The starting design was a 63-residue, three-helix minibinder that lay across strands and loops of its target, a DUF1573 domain-containing protein from Bacteroidota.

Target sequence: MKRDIQLYLIILTVALTGCAGRTQKGSGNSLSSDTGKAVLTFREYEHLFGKVNEGEKAGCIFTFENTGTSDLVILAATTTCGCTVPEYDRKPVSPGETGKLEVIFDTSGRSGIQSKIITVRSNAVNPVVLLKITAEVINSNNN

Starting binder: QLERWFSREERNRMVREMERPGMSSSDARAFLRQRARQEESPEEFLRWFRDWLADAWEAAQQQ

Structure prediction before any mutation:
Amino acid sequence: MKRDIQLYLIILTVALTGCAGRTQKGSGNSLSSDTGKAVLTFREYEHLFGKVNEGEKAGCIFTFENTGTSDLVILAATTTCGCTVPEYDRKPVSPGETGKLEVIFDTSGRSGIQSKIITVRSNAVNPVVLLKITAEVINSNNN
Amino acid sequence: QLERWFSREERNRMVREMERPGMSSSDARAFLRQRARQEESPEEFLRWFRDWLADAWEAAQQQ
């Protein structure tokens, strides 16, 4: 009699604990289910504007592809100065799809060879990609 | 081409330098190959590489 009641109470406790434990450990299964990896692949790593007149805004587009097996998200694109403005879609990019990163360089107040690094951060297995732009800024005053 | 201009050890060293600011080995190699196709001499390639390192160092200091 008393042993049967104690076994019944033990069974009820284990059932509740098991469900809660599995729910909290579900992150392991979710992490295992998300074994796909995003891969950020650029077609070009450098853009050469050539000669640009001082005061002009020079623009280019870096095309990238998600060559991985899960969604790619661009988290940030930064540069060394505010004269270079990266713009990009914040929406996830599905495997095999492409995206664009637009870069505008304002040449005002600059002269000669100018180069800038754009640091692109993402959720990819290659989480940091460095891109470079280069321009030769021509000033009319130097003629 | 990189392989005609630089030994395996020299190429690996350049890749390691590009990894310091965070590029993957495969991205670094792709970048170096892409740039080498645009250069006519190893001397101009090395000048470009030094400029790239300086730019990457500057970018890293401002993060």
């Amino acid at each position: 009699m008393k042993r049967d009641i104690q076994l019944y109470l033990i069974i009820l406790t284990v059932a509740l604990t098991g469900c809660a434990g599995r729910t909290q450990k579900g992150s392991g299964n979710s992490l295992s289910s998300d074994t796909g990896k995003a891969v950020l692949t650029f077609r070009e790593y450098e853009h050469l504007f050539g000669k640009v007149n001082e005061g002009e805004k020079a623009g280019c587009i870096f095309t990238f592809e998600n060559t991985g097996t899960s969604d790619l998200v661009i988290l940030a694109a930064t540069t060394t100065c505010g004269c270079t403005v990266p713009e990009y879609d914040r929406k996830p990019v599905s495997p095999g799809e492409t995206g664009k990163l637009e870069v505008i360089f304002d040449t005002s107040g600059r002269s000669g060879i100018q180069s800038k690094i754009i640091t692109v951060r993402s959720n990819a297995v290659n989480p940091v990609v460095l891109l470079k732009i280069t321009a030769e800024v021509i000033n009319s005053n130097n003629n | 081409q990189l392989e005609r201009w630089f030994s395996r050890e020299e190429r690996n060293r350049m890749v390691r330098e590009m990894e310091r600011p965070g590029m993957s080995s495969s991205d670094a190699r792709a970048f170096l190959r892409q740039r080498a196709r645009q250069e006519e001499s190893p001397e101009e390639f090395l000048r470009w590489f030094r400029d790239w390192l300086a730019d990457a160092w500057e970018a890293a200091q401002q993060q």

On binder helix 2, Asp27, Ala30 and Phe31 gathered around target Tyr45, Gln34 hydrogen-bonded to the target backbone, and Arg35 paired with target Glu46. Helix 3 covered target Ile117, while binder Pro21, Met23 and Trp52 met target Leu130. The structures were modeled, so read every effect on binding as a prediction rather than a measurement.

The first mutant was D55Q. Binder Asp55 had hydrogen-bonded to target Ser115, leaned on Ile117 and formed a salt bridge with Lys132. Predicted affinity fell sharply, and the binder could not be placed reliably. Glutamine is longer and neutral, so losing the charge pair was a plausible cause.

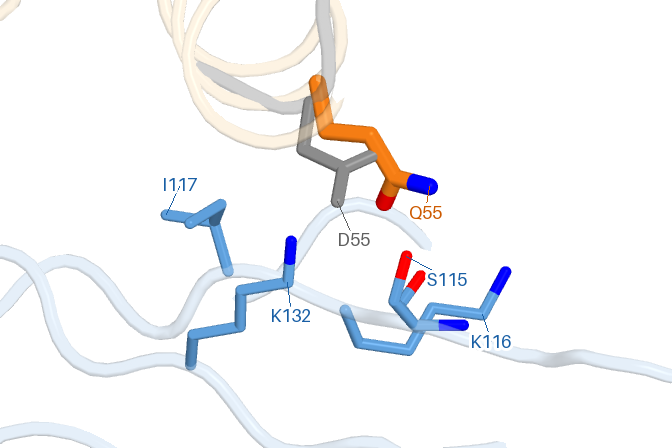
D55Q near target Ser115, Ile117 and Lys132, with the old side chain gray, the new one orange and target residues blue. The close-ups each come from a single predicted structure, whose polar contacts are dashed; some don't hold up in repeat predictions, and the text doesn't count them.

Q34M/Q63M, also made on the starting design, changed two glutamines. Gln34 had hydrogen-bonded to the backbone of target Arg43 and Tyr45, while the terminal Gln63 only grazed target Thr119 and Arg121. By the model, this mutant was far less likely to bind and had no clear placement. Methionine cannot replace an amide's hydrogen bonds, though either swap could have been responsible.

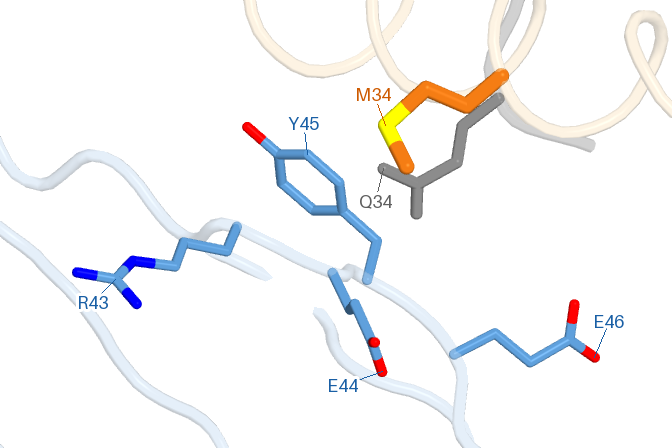
Q34M beside target Arg43, Glu44, Tyr45 and Glu46.

Q63A changed only that terminal residue at the edge of target Thr119 and Arg121. Predicted affinity dropped steeply, leaving no trustworthy pose. Such faint contacts did not explain so large a loss.

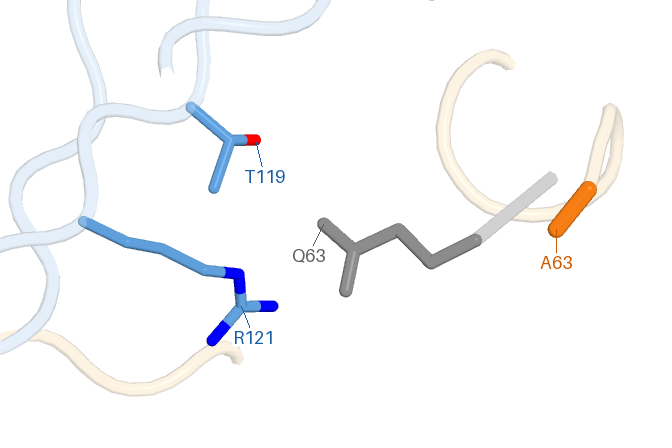
Q63A with target Thr119 and Arg121.

A59L enlarged a helix 3 alanine that rested on target Ile117. Binding became much less likely in the model, which settled on no arrangement. Leucine probably needed more room than this close approach allowed.

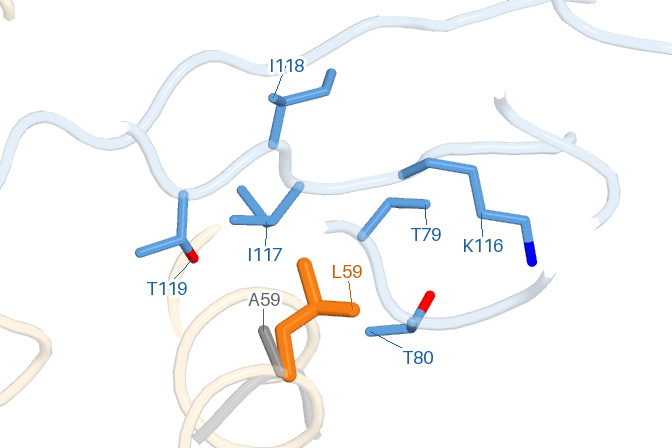
A59L among target Thr80, Ile117 and Thr119.

D51E lengthened a helix 3 acid that just reached target Lys132. Predicted affinity rose, and this mutant became the running best. Glu51 still only brushed the lysine. Its longer reach may have improved the charge attraction, but the contacts showed no clear cause.

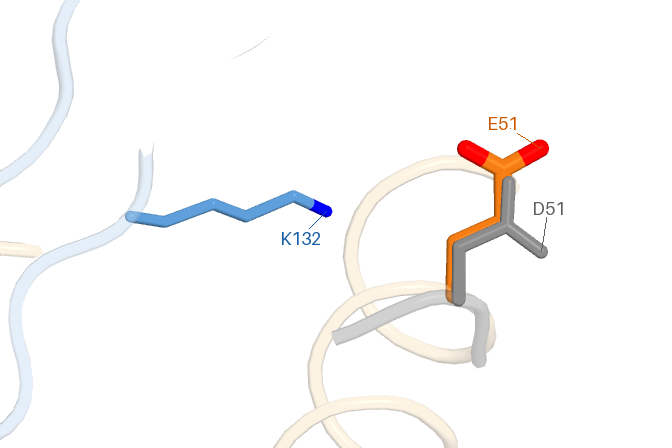
D51E next to target Lys132.

With Glu51 carried forward, W48R/D55Q replaced Trp48, a hydrogen-bond partner of target Glu46, and Asp55, which met target Ser115, Ile117 and Lys132. The pair was far less likely to bind, by the model, and gave no reliable complex. D55Q had already done badly alone, so the effect of Arg48 remained unknown.

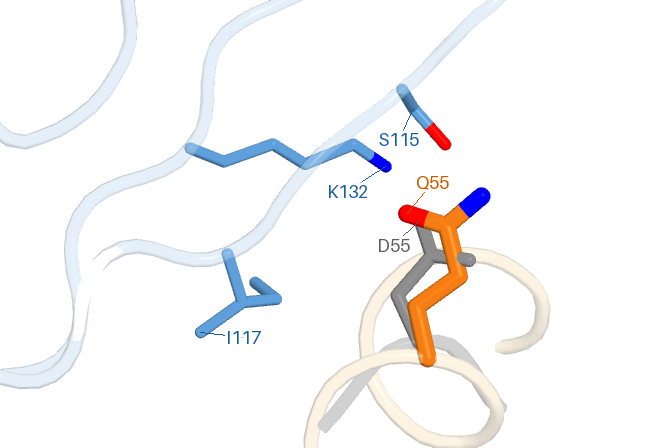
The D55Q swap of W48R/D55Q, with target Ser115, Ile117 and Lys132.

W52F trimmed the helix 3 aromatic that lay against target Leu130. A large fall in predicted affinity followed, with no dependable pose. The smaller ring may have left the hydrophobic patch underfilled in this version of the binder.

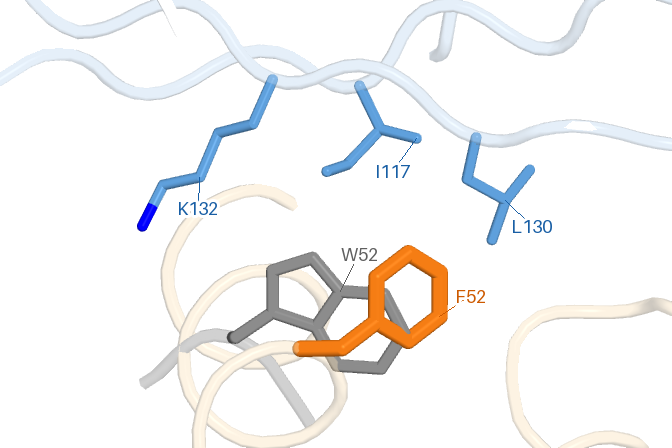
W52F facing target Ile117, Leu130 and Lys132.

Q38R altered a helix 2 glutamine that skimmed target Glu46 and Leu48. The model judged this mutant more likely to bind, so Arg38 joined Glu51 in the running best. The arginine now packed against Leu48, probably using its long aliphatic stem, and its charge may have suited the nearby Glu46.

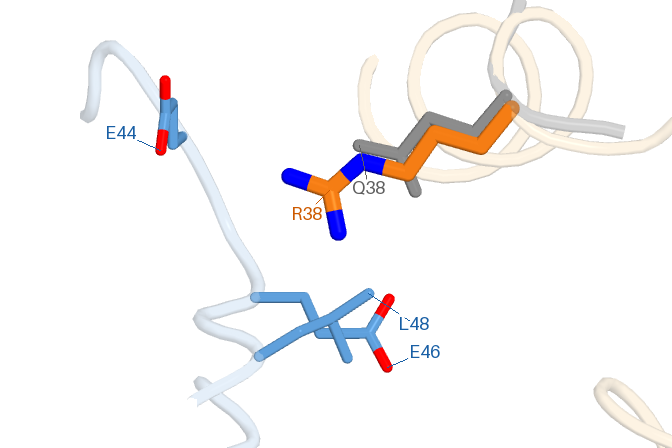
Q38R with target Glu44, Glu46 and Leu48.

F31M removed the helix 2 ring that pressed on target Tyr45 and Glu46. Predicted affinity fell far below that of the running best, and the binder's position became uncertain. A flexible methionine was presumably a poor substitute for a flat, rigid face beside the tyrosine.

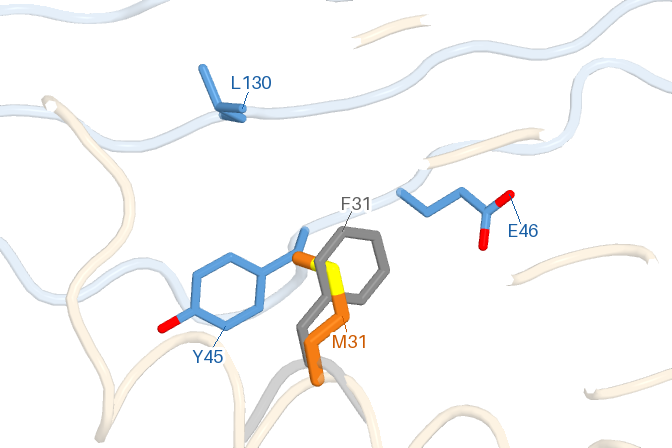
F31M near target Tyr45, Glu46 and Leu130.

S24N/Q34M changed a loop serine lightly touching target Asn126 and Val128, together with Gln34, which held the backbone of target Arg43 and Tyr45 and lay against Glu44. Modeled binding was much less likely. Asn24 settled against target Asn126 and Met34 against Tyr45, but the backbone hydrogen bonds vanished and binder Ala30 lost its contact with that tyrosine. The new packing apparently could not compensate, although neither swap was tested alone.

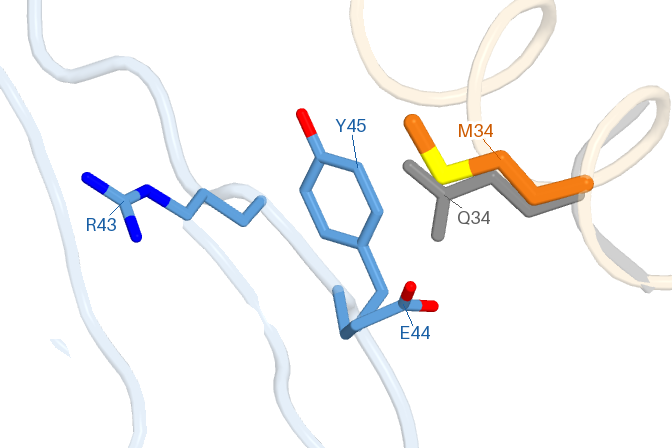
The Q34M swap of S24N/Q34M, with target Arg43, Glu44 and Tyr45.

Q34R put a long, charged side chain in place of the same backbone-binding glutamine. Predicted affinity plunged, and no credible pose emerged. Arginine's side chain donates hydrogen bonds but cannot accept them as an amide does, which may have mattered against the target backbone.

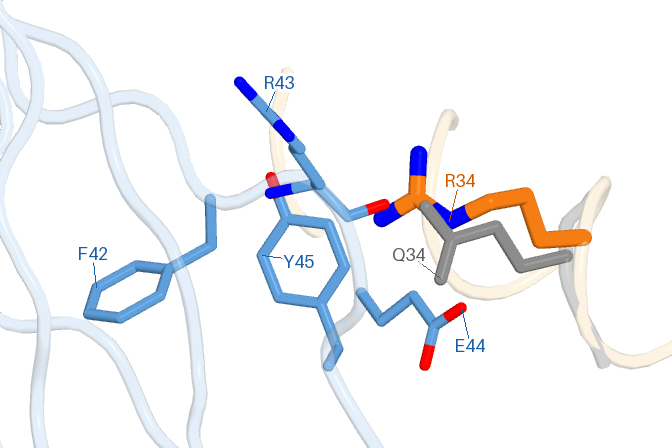
Q34R alongside target Phe42, Arg43, Glu44 and Tyr45.

Q34N kept the amide that had bonded to target Arg43 and Tyr45, on a side chain one carbon shorter. This mutant too was far less likely to bind, by the model. Asn34 scarcely reached Arg43, binder Ala30 came off target Tyr45, and binder Gln63 lost a hydrogen bond it had by then formed with target Arg121. The site seemed to need glutamine's length as well as its chemistry.

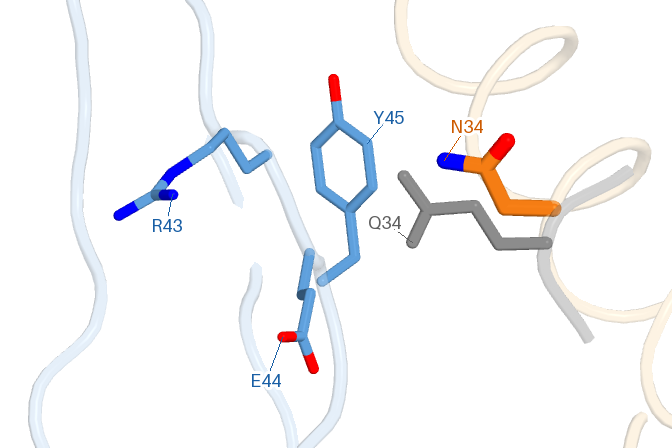
Q34N with target Arg43, Glu44 and Tyr45.

P21L/W52F changed two residues resting on target Leu130: Pro21 in helix 1 and Trp52, which also lay against target Lys132. Predicted affinity rose, and both swaps entered the running best. Leu21 kept the Leu130 contact, Phe52 met target Ile117 and Leu130, and binder Gln63 moved its hydrogen bond from target Arg121 to Thr78. Since W52F alone had fared badly, leucine perhaps filled space left by the smaller ring. However, P21L was never tried alone, and Arg38 had also arrived in between.

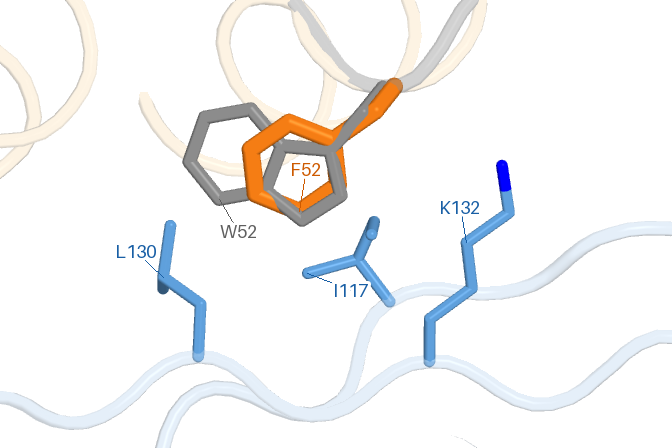
The W52F swap of P21L/W52F, with target Ile117, Leu130 and Lys132.

A56H placed a ring at a helix 3 position in marginal contact with target Ile117 and Leu130. The model made binding far less likely and could not seat the binder with confidence. A bulky, polar histidine probably crowded this hydrophobic spot.

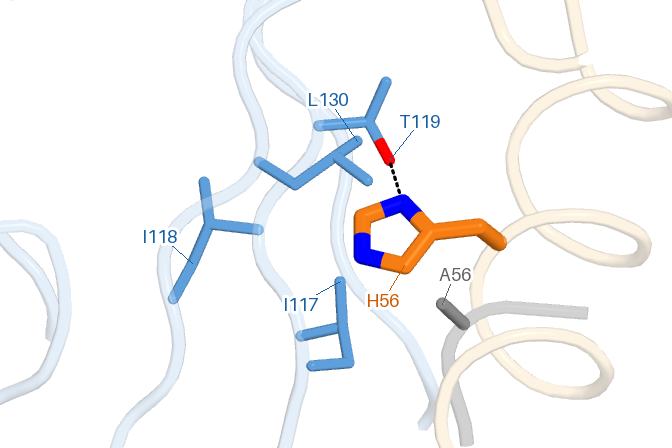
A56H near target Ile117, Thr119 and Leu130.

F52V exchanged the ring spanning target Ile117 and Leu130 for a small branched side chain. Predicted affinity fell heavily. Val52 packed against target Lys132 instead. Binder Met23 gained contact with target Val129, but Met23 and Asp27 stopped packing on target Tyr45, as did binder Phe31 on target Glu46. Valine seemed too small to keep the interface in register.

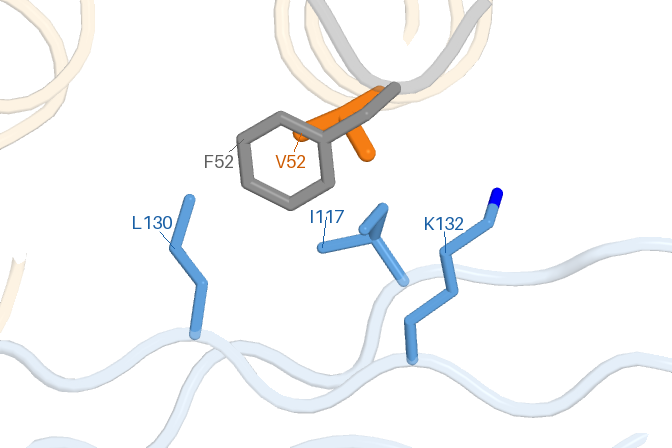
F52V with target Ile117, Leu130 and Lys132.

A56P returned to the alanine at the fringe of target Ile117 and Leu130. The result was a steep loss of predicted affinity and an unresolved pose. Proline lacks the backbone NH that a helix relies on, so it probably distorted helix 3.

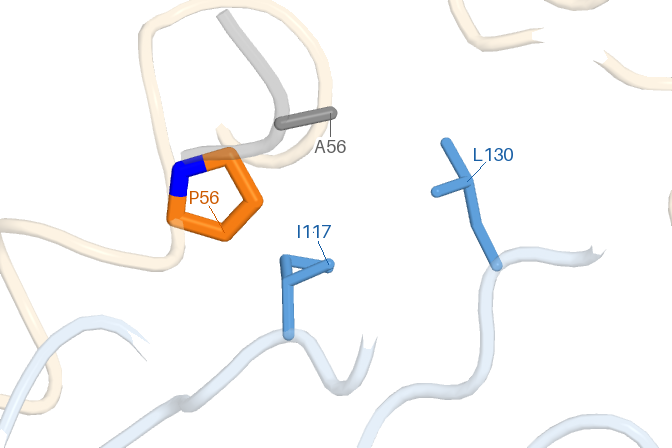
A56P beside target Ile117 and Leu130.

E10M/L21T changed two helix 1 residues: Glu10, which had no lasting target contact, and Leu21, which sat on target Leu130. By the model, the mutant was much less likely to bind. Met10 made no steady contact either, Thr21 still met Leu130, and binder Gln34 lost its packing against target Tyr45. The smaller, more polar threonine may have covered Leu130 poorly, but an effect of Met10 could not be excluded.

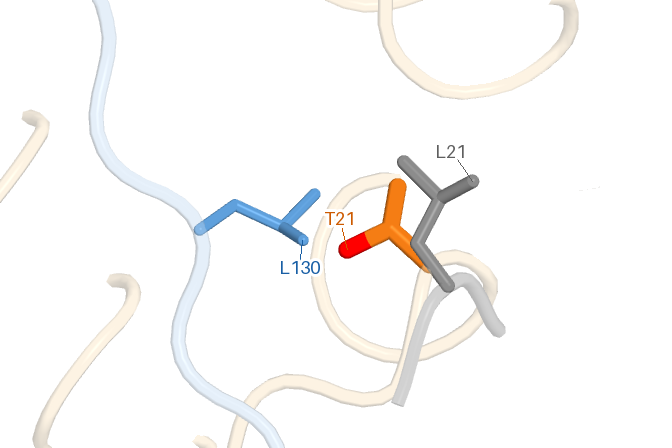
The L21T swap of E10M/L21T, with target Leu130.

The best design overall was P21L/Q38R/D51E/W52F, with a confidently modeled interface and predicted affinity far above that of the start.

Final binder: QLERWFSREERNRMVREMERLGMSSSDARAFLRQRARREESPEEFLRWFREFLADAWEAAQQQ

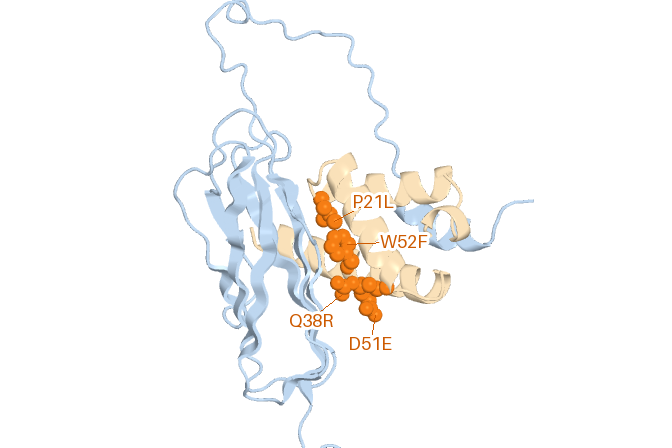
The final complex, with the target pale blue, the binder pale orange and side chains that differ from the start as orange spheres.

Around target Tyr45, the predictions favored an aromatic ring at binder position 31 and a glutamine at 34 to reach the target backbone. Binder Met23, Asp27 and Ala30 also met that tyrosine, and binder Arg35 and Trp48 held target Glu46, though none of these was varied alone. Arginine at 38 extended this surface to target Leu48.

Over target Ile117 and Leu130, the predictions favored closely fitted hydrophobic groups: binder Leu21 together with Phe52, and small alanines at 56 and 59. They also favored Glu51, Asp55 and the terminal Gln63 on the binder, although Asp55 no longer showed its salt bridge in the final model. The swaps to avoid were those that replaced Gln34 or Gln63, removed the ring at 31 or 52, neutralized 55, added bulk at 56 or 59, or put proline into helix 3.